# Minibinder variants against an Entamoeba peptidylprolyl isomerase

The starting design is a 68-residue helical minibinder that rests mainly with its first and third helices against a peptidylprolyl isomerase from Entamoeba. All structures and binding effects described here are predicted by computation, not measured.

Target sequence: MMEIQCIEESKGQIISEGMEIKIHYSIQSSLTKEENEVQFVIGEGSILPFIEKFVINKRIGEKYQIITKGKEIFGEEGFGERIKSEEEVKVIIKILEGKEIKKPKEFEESIKEIIKTKEKGKEKINKKEYKEAIELYQECAAELHNLIDNINYQKYNEEIKKQLSLIHSNMALCWLKLENWNETKQQSEEVLKFDPTNVKALYRIGVVLNKKEQYSLALNYLKKAMTLAEQDGLIRKEYNFAANNINKTTKK

Starting design: MTRLERILAKLIEALGEGEEAALRMYVEILKEYPYLSEFKKRLLIFLIMMYFGINEEEFERKVEEVKQ

A model of the two together, with the target as the first chain:
């Protein structure tokens, strides 16, 4: 059971998502006493989730003492041997400063803005402005990666993963058009983290591996792509290229 | 469990295995998640520094040693 005591009161502004705050905190157990002063933005996942969640709706200038267990701060395994899962821990948090630097957004508003930026990226692709499209998609990706890490949006994970796969797929296309093989592969690998059977991503990795003369690896990706899209002649053509060249390299 | 919480769990498990294991896990996390924000990277660094009692200069040196 967590015991929370406000030990210094304040009439300061209530803390909400999108504020940048500075706190001083200590974590004390039988084997550990650590103090830290940190400045961070609420909602970006830049501090222990326990602390970030705790300070929301508290006031700037307040000081709290929290008596809890290691697992509440660090998760079920605790903090290695320094703080056991069931070990009692005292946390002191003093909220020093804060200012609003980013207006809070609802999930629907965040997604709407991401889709709007994605549409601008498509317009850049249509004009063959691939570097400009990549910049817009990088903005989308940064926002989406922050959303997927936000504990308050966990129920939206499938929609976030879908948008991440689309954004990284568009970036992979842009890098492919710019003939940047390393970035094409990296972006395609990002797609597969969120959509493991994405045919375009598998195909593009195969293309890059062929360009790097890694034909055995290319066959693995291209075979999977071919199984998922049996009627696609481009995939089959790329597979045959790898198969023909792997025989040449293995003669040595 | 959020992606960040899963990442933290991996690092925390490695902390219990020792300093070299934690540093190697940190490098692996950066490879696996190349789009982590600088703020999230700093959280991972902070946990390692706090757990082993090392400063930022020591951390940077030790990370480079593990990469080699």
């Amino acid at each position: 059971m967590m015991e929370i005591q406000c030990i210094e009161e304040s009439k300061g502004q209530i803390i909400s998502e999108g504020m940048e705050i500075k706190i001083h905190y200590s974590i004390q157990s039988s084997l550990t006493k650590e103090e830290n002063e940190v400045q961070f933005v609420i909602g970006e996942g830049s501090i222990l989730p326990f602390i970030e969640k705790f300070v929301i709706n508290k006031r700037i200038g307040e000081k709290y003492q929290i008596i809890t267990k290691g697992k509440e701060i660090f998760g079920e395994e605790g903090f290695g041997e320094r703080i056991k899962s069931e070990e009692e821990v005292k946390v002191i948090i003093k909220i020093l400063e804060g200012k609003e630097i980013k207006k809070p957004k609802e999930f629907e508003e965040s997604i709407k803005e991401i889709i709007k930026t994605k549409e601008k990226g498509k317009e850049k692709i249509n004009k063959k402005e691939y570097k400009e499209a990549i910049e817009l998609y990088q903005e989308c990706a940064a926002e989406l990666h922050n959303l997927i890490d936000n504990i308050n949006y966990q129920k939206y994970n499938e929609e976030i993963k879908k948008q991440l796969s689309l954004i990284h797929s568009n970036m992979a296309l842009c890098w492919l058009k710019l003939e940047n093989w390393n970035e094409t592969k990296q972006q395609s690998e990002e797609v597969l983290k969120f959509d493991p059977t994405n045919v375009k991503a598998l195909y593009r990795i195969g293309v890059v591996l062929n360009k790097k003369e890694q034909y055995s690896l290319a066959l693995n990706y291209l075979k999977k792509a071919m199984t998922l899209a049996e009627q696609d002649g481009l995939i089959r053509k790329e597979y045959n290229f790898a198969a023909n060249n792997i025989n040449k390299t293995t003669k040595k | 469990m959020t992606r960040l919480e899963r990442i933290l769990a991996k690092l925390i498990e490695a902390l219990g295995e020792g300093e070299e294991a934690a540093l190697r896990m940190y490098v692996e996390i950066l490879k696996e998640y190349p789009y982590l924000s600088e703020f999230k990277k700093r959280l991972l660094i902070f946990l390692i520094m706090m757990y082993f009692g090392i400063n930022e200069e020591e951390f940077e040196r030790k990370v480079e040693e593990v990469k080699q």

The binder's Ile12, Leu15, Leu47, Met50 and Tyr51 gather around Phe79 in a target loop. Helix 3 also lays Phe39 and Leu43 along the target loop running from Glu44 to Leu48. The binder's Arg3 and Lys40 form salt bridges with target Asp149, while its Tyr35 lies against the target's helices.

Step 1. Phe39 to Pro and Phe46 to Gln, both in helix 3, together score far above the start and are carried forward. Pro39 keeps the contacts with target Glu44 and Ser46, while Gln46 leaves target Asn36 and only grazes Ser46. The binder's Ile12 and Leu47 lose target Phe79, and Leu47 meets target Leu48 instead. Proline may suit the first turn of a helix, but neither mutation is tested alone.

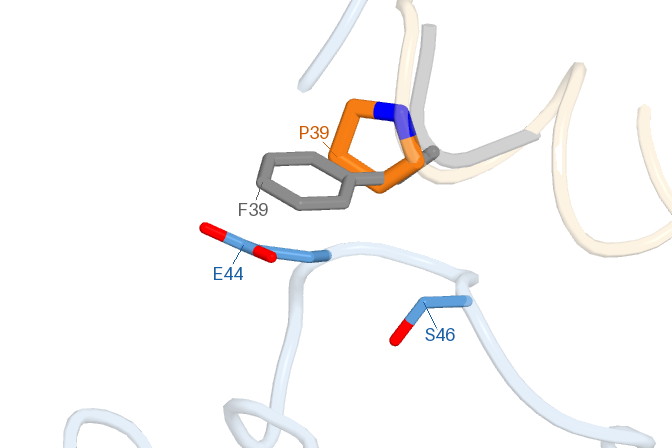
Phe39 to Pro beside target Glu44 and Ser46, with the old side chain gray, the new one orange and target residues blue. In every panel, a dashed line is a polar contact in that particular model; only those that persist from model to model count as bonds in the text.

Step 2. Glu32 to Asp in helix 2, with Pro39 to Thr, is disfavored by the calculation relative to the best design so far. Asp32 retains the backbone hydrogen bond to target Lys193. Thr39 stays against target Ser46 and trades packing on Glu44 for a hydrogen bond to its backbone. Losing proline's rigidity may cost more than that bond returns, though Asp32 could also contribute. Neither is kept.

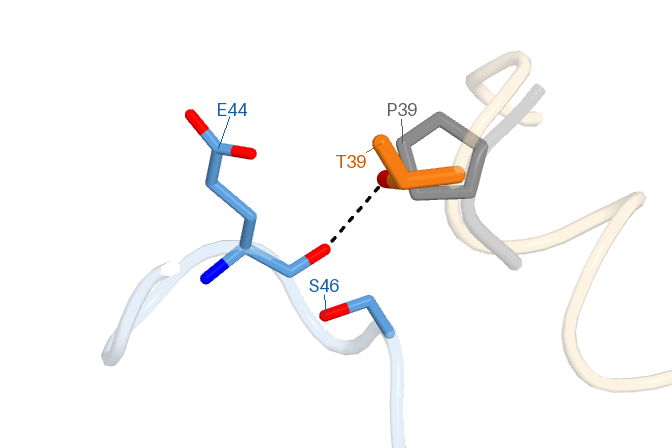
Pro39 to Thr, with target Glu44 and Ser46.

Step 3. Thr2 to Arg at the N-terminus and Leu4 to Phe in helix 1 score below the best design so far and are dropped. Arg2 still touches target Ile151 and Gln154 but brings its positive charge near target Lys53, which may repel it. Phe4 keeps leucine's contact with target Asp149 but not with Gly45. The binder's Lys40 also loses its hydrogen bond to target Asn146.

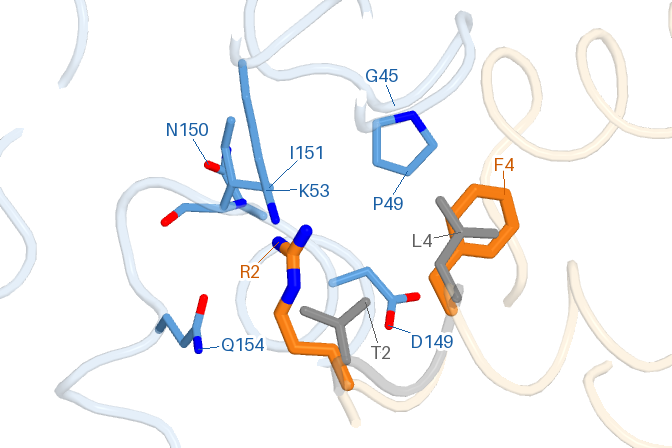
Thr2 to Arg and Leu4 to Phe, with target Gly45, Lys53, Asp149, Ile151 and Gln154.

Step 4. Ile12 to Asn and Glu13 to Lys, both in helix 1, are favored by the calculation and join the best design so far. Where Ile12 leaned on target Phe74, Asn12 hydrogen-bonds to the backbone of target Phe74 and Gly78, and its own backbone pairs with that of Gly80. Lys13 reaches target Glu77, whereas Glu13 had no lasting partner, and the binder's Leu47 regains target Phe79. An amide suits exposed loop backbone and lysine suits an acidic neighbor, so either could explain the gain.

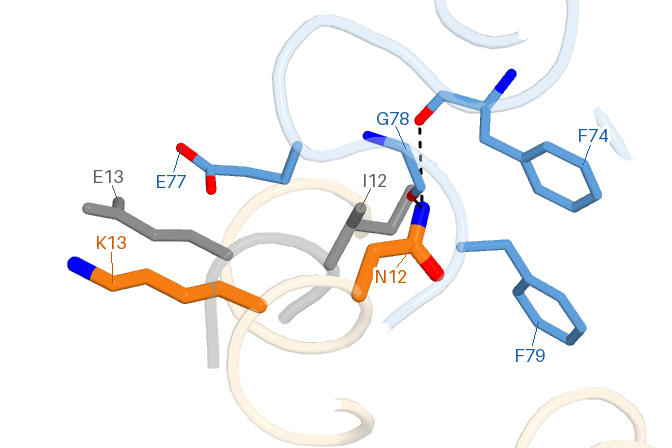
Ile12 to Asn and Glu13 to Lys, with target Phe74, Glu77, Gly78 and Phe79.

Step 5. Asn12 to Phe, with Ile54 to Met in a loop, scores about level with the best design so far, which stands. Phe12 gives up the side-chain hydrogen bonds but rests on target Phe74 and Phe79 and keeps the backbone pairing with Gly80. Neither residue at binder position 54 steadily touches the target. Aromatic packing may therefore substitute for polar contacts at position 12.

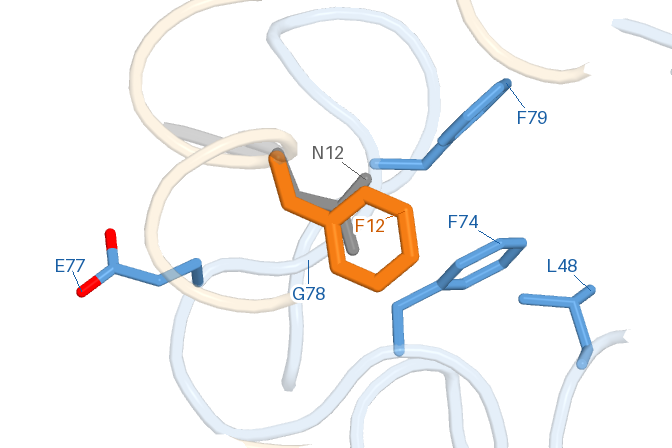
Asn12 to Phe, with target Leu48, Phe74, Glu77, Gly78 and Phe79.

Step 6. Tyr35 to Phe, in the loop before helix 3, is about neutral in the calculation and is not adopted. The ring stays against target His145, His168 and Glu190, exchanges Ala141 for Gln186, and loses the hydrogen bond to Gln187. This single mutation suggests that the hydroxyl adds little to predicted binding.

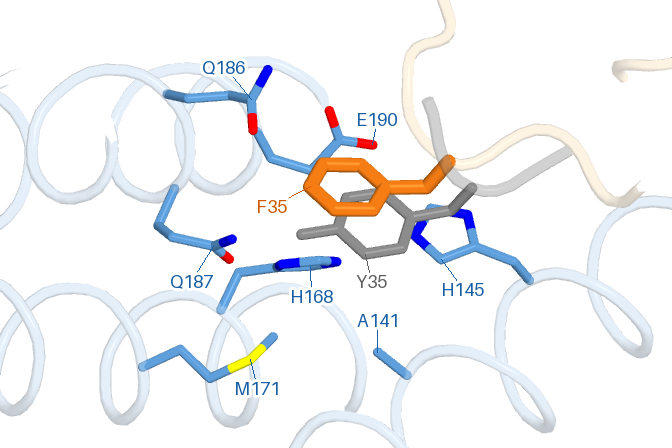
Tyr35 to Phe, with target His145, His168, Gln186, Gln187 and Glu190.

Step 7. Lys40 to Gln and Leu47 to Phe, both in helix 3, score far below the best design so far and are discarded. Lys40 bonded to the backbone of target Glu44 and touched Gly45 and Asp149; Gln40 has only a hydrogen bond to Asp149. Phe47 still meets target Leu48 and Phe79, but the binder's Met50 loses Phe79. Both the missing charge near acidic residues and crowding by the larger ring are plausible causes.

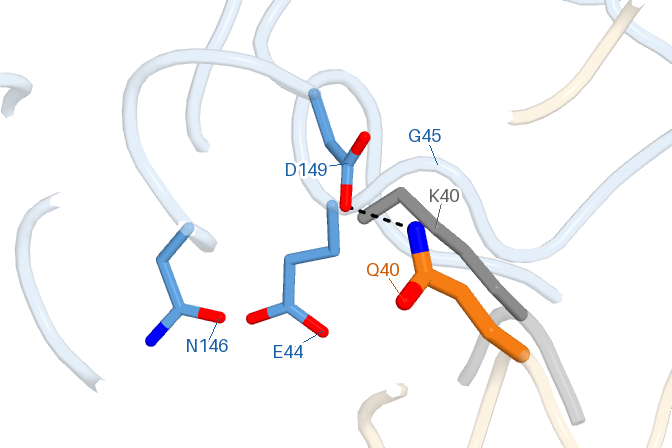
Lys40 to Gln, with target Glu44, Gly45, Asn146 and Asp149.

Step 8. Pro39 to Ala with Leu43 to Tyr, a turn apart in helix 3, is strongly disfavored, and neither is retained. Ala39 only brushes target Glu44 and Ser46, where proline sat snugly. Tyr43 keeps target Ser46 and Ile47 and adds packing and a hydrogen bond at Leu48. However, the binder's Leu47 loses target Leu48 and its Met50 loses target Phe79, so tyrosine may gain contacts at its neighbors' expense.

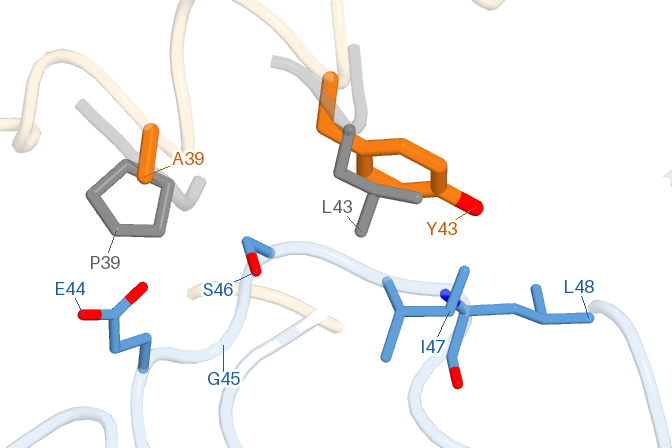
Leu43 to Tyr and Pro39 to Ala, along the target loop from Glu44 to Leu48.

Step 9. Leu4 to Tyr and Leu47 to Tyr score far below the best design so far, so both leucines stay. Tyr4 keeps target Gly45 and adds hydrogen bonds with it and Asp149. Tyr47 holds target Leu48 and Phe79, while the binder's Asn12 stops packing against target Gly78. The contacts do not explain so large a drop, although step 7 also hints that position 47 tolerates rings poorly.

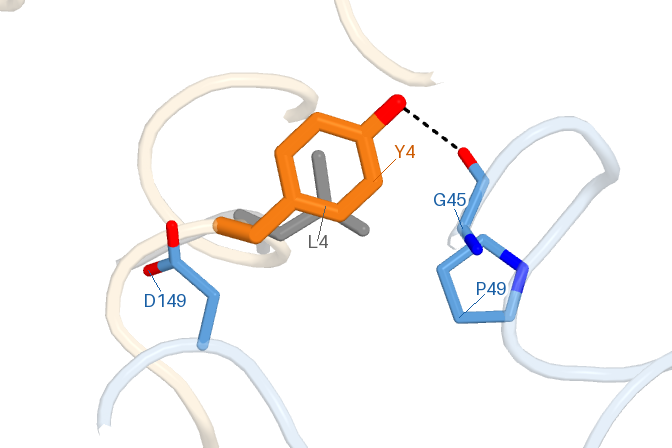
Leu4 to Tyr, with target Gly45, Pro49 and Asp149.

Step 10. Leu15 to Tyr, in helix 1, is disfavored by the calculation and set aside. Tyrosine adds target Gly80 to the existing contact with Phe79. Meanwhile the binder's Asn12 loses its backbone pairing with target Gly80, and its Leu47 loses target Phe79. The extra bulk probably disturbs the fit around this loop.

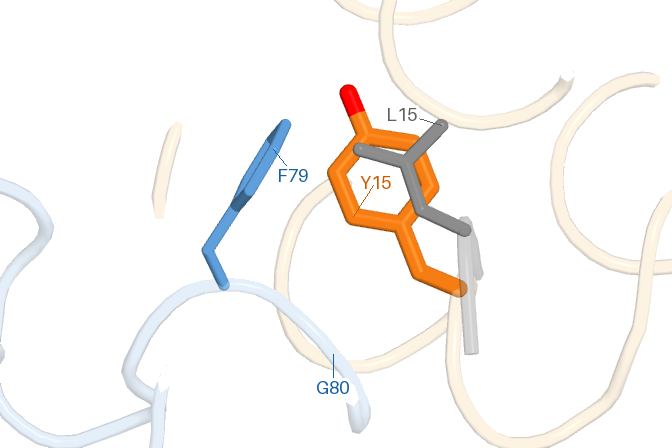
Leu15 to Tyr, with target Phe79 and Gly80.

Step 11. Arg3 to Gln, early in helix 1, scores above the best design so far and is carried forward. Arginine's hydrogen bond to target His145 and salt bridge with Asp149 give way to a backbone hydrogen bond to Asp149. The binder's Thr2 now touches target Asp149, its Tyr33 meets target Lys193, and its Lys40 moves its hydrogen bond from the backbone of target Glu44 to that of Ile148. This resettling appears to outweigh the lost salt bridge.

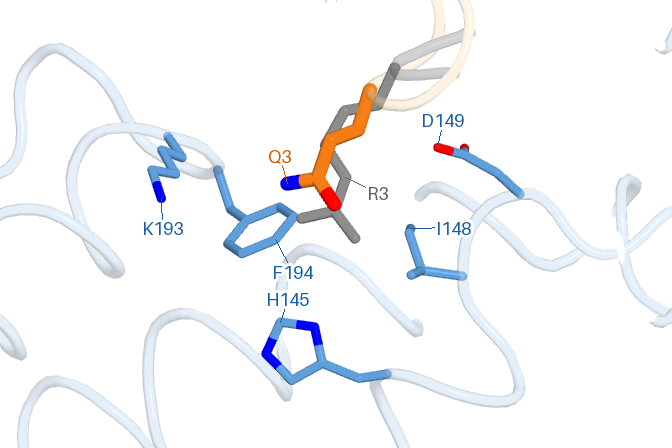
Arg3 to Gln, with target His145, Ile148, Asp149, Lys193 and Phe194.

Step 12. Leu4 to Val, with Tyr51 to Glu late in helix 3, is disfavored and not kept. Val4 preserves a backbone hydrogen bond to target Asp149. Glu51 gains a salt bridge with target Arg82 but loses tyrosine's packing against Gly80 and Arg82 and its bond to the Glu81 backbone. The binder's Asn12 also unpairs from target Gly80. A charge pair seems a poor replacement for the ring, though valine may share the cost.

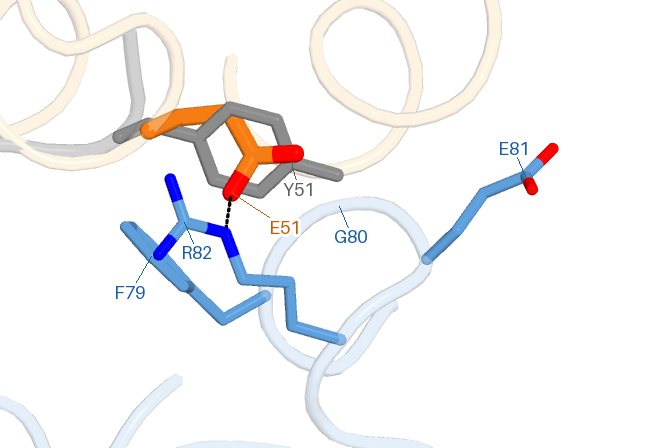
Tyr51 to Glu, with target Phe79, Gly80, Glu81 and Arg82.

Step 13. Thr2 to His and Tyr51 to Phe score below the best design so far, which is unchanged. Phe51 keeps the ring's packing but cannot bond to the backbone of target Glu81. His2 lets go of target Asp149, and the binder's Gln3 and Lys40 lose their hydrogen bonds to target Asp149 and Ile148, respectively. The penalty could arise at either site.

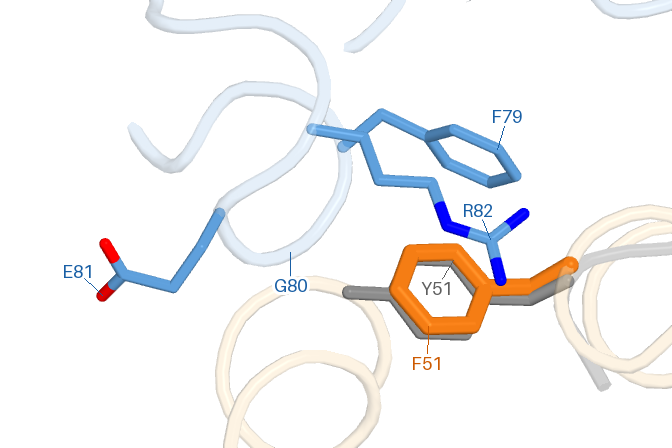
Tyr51 to Phe, beside the target loop from Phe79 to Arg82.

Step 14. Arg42 to His, in helix 3, scores about the same as the best design so far, and arginine stays. The salt bridge with target Glu44 disappears, and histidine finds no stable partner. That bridge apparently contributes little, as is common for charge pairs exposed to water.

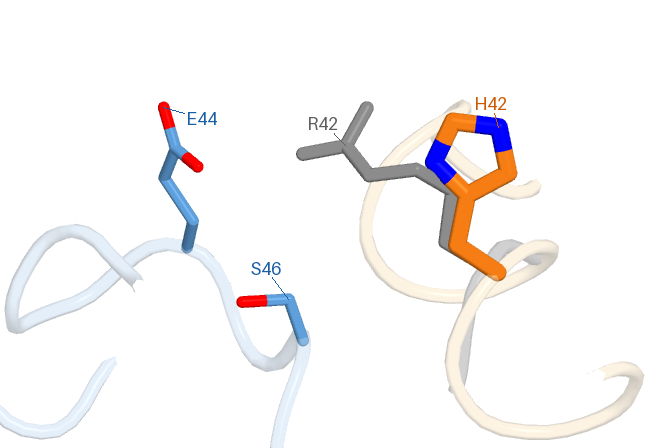
Arg42 to His, with target Glu44 and Ser46.

Step 15. Glu32 to Asp, with Ser37 to Arg in the loop before helix 3, is disfavored by the calculation and left out. Ser37 only skimmed target Glu44 and Asn146, whereas Arg37 forms a salt bridge with target Glu143. Yet binder positions 32 and 33 lose target Lys193, Tyr35 loses target Glu190, and Lys40 loses target Ile148. Arginine may shift the pose, but Asp32 also appears in the disfavored step 2, so the cause is unresolved.

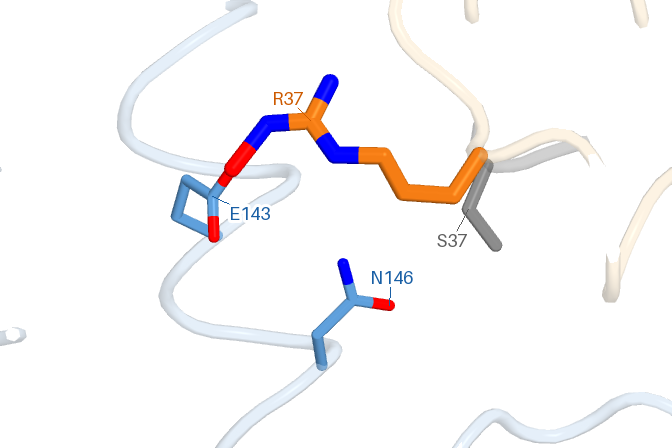
Ser37 to Arg, with target Glu143 and Asn146 and the old binder overlaid on the new pose.

The best design overall comes from step 11 and carries Arg3 to Gln, Ile12 to Asn, Glu13 to Lys, Phe39 to Pro and Phe46 to Gln. It scores far above the start, and its interface is predicted with confidence.

Final design: MTQLERILAKLNKALGEGEEAALRMYVEILKEYPYLSEPKKRLLIQLIMMYFGINEEEFERKVEEVKQ

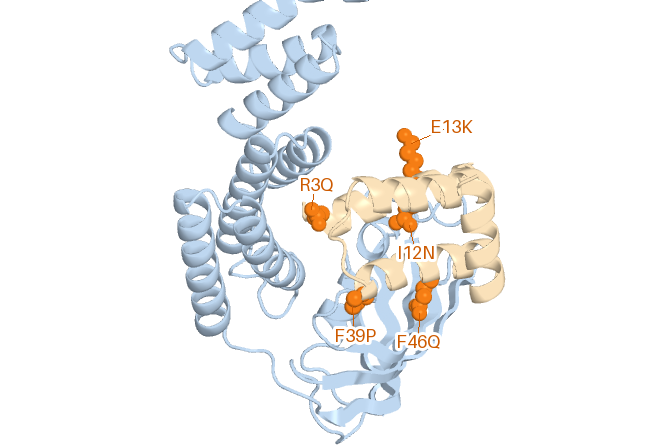
The final complex, with the target pale blue, the binder pale orange and side chains that differ from the start as orange spheres.

Around target Phe79, the predictions favor aliphatic side chains at binder Leu15, Leu47 and Met50, with Tyr51 lying along the loop. Nearby they favor binder Asn12 against the loop backbone, although Phe does about as well, together with Lys13 beside target Glu77. Along target Glu44 to Leu48, they favor binder Pro39 (introduced with Gln46), a positive Lys40 and an aliphatic Leu43. Near target Asp149 they prefer Gln to Arg at binder position 3, flanked by Thr2 and Leu4. Against the target's helices, either Tyr or Phe serves at binder position 35.

The predictions mainly argue against replacing the binder's interface leucines with aromatic rings, shown singly at position 15 and only in pairs at 4, 43 and 47. They also give little reason to chase salt bridges: the variants adding one score lower, and removing one by a single mutation is neutral or favored.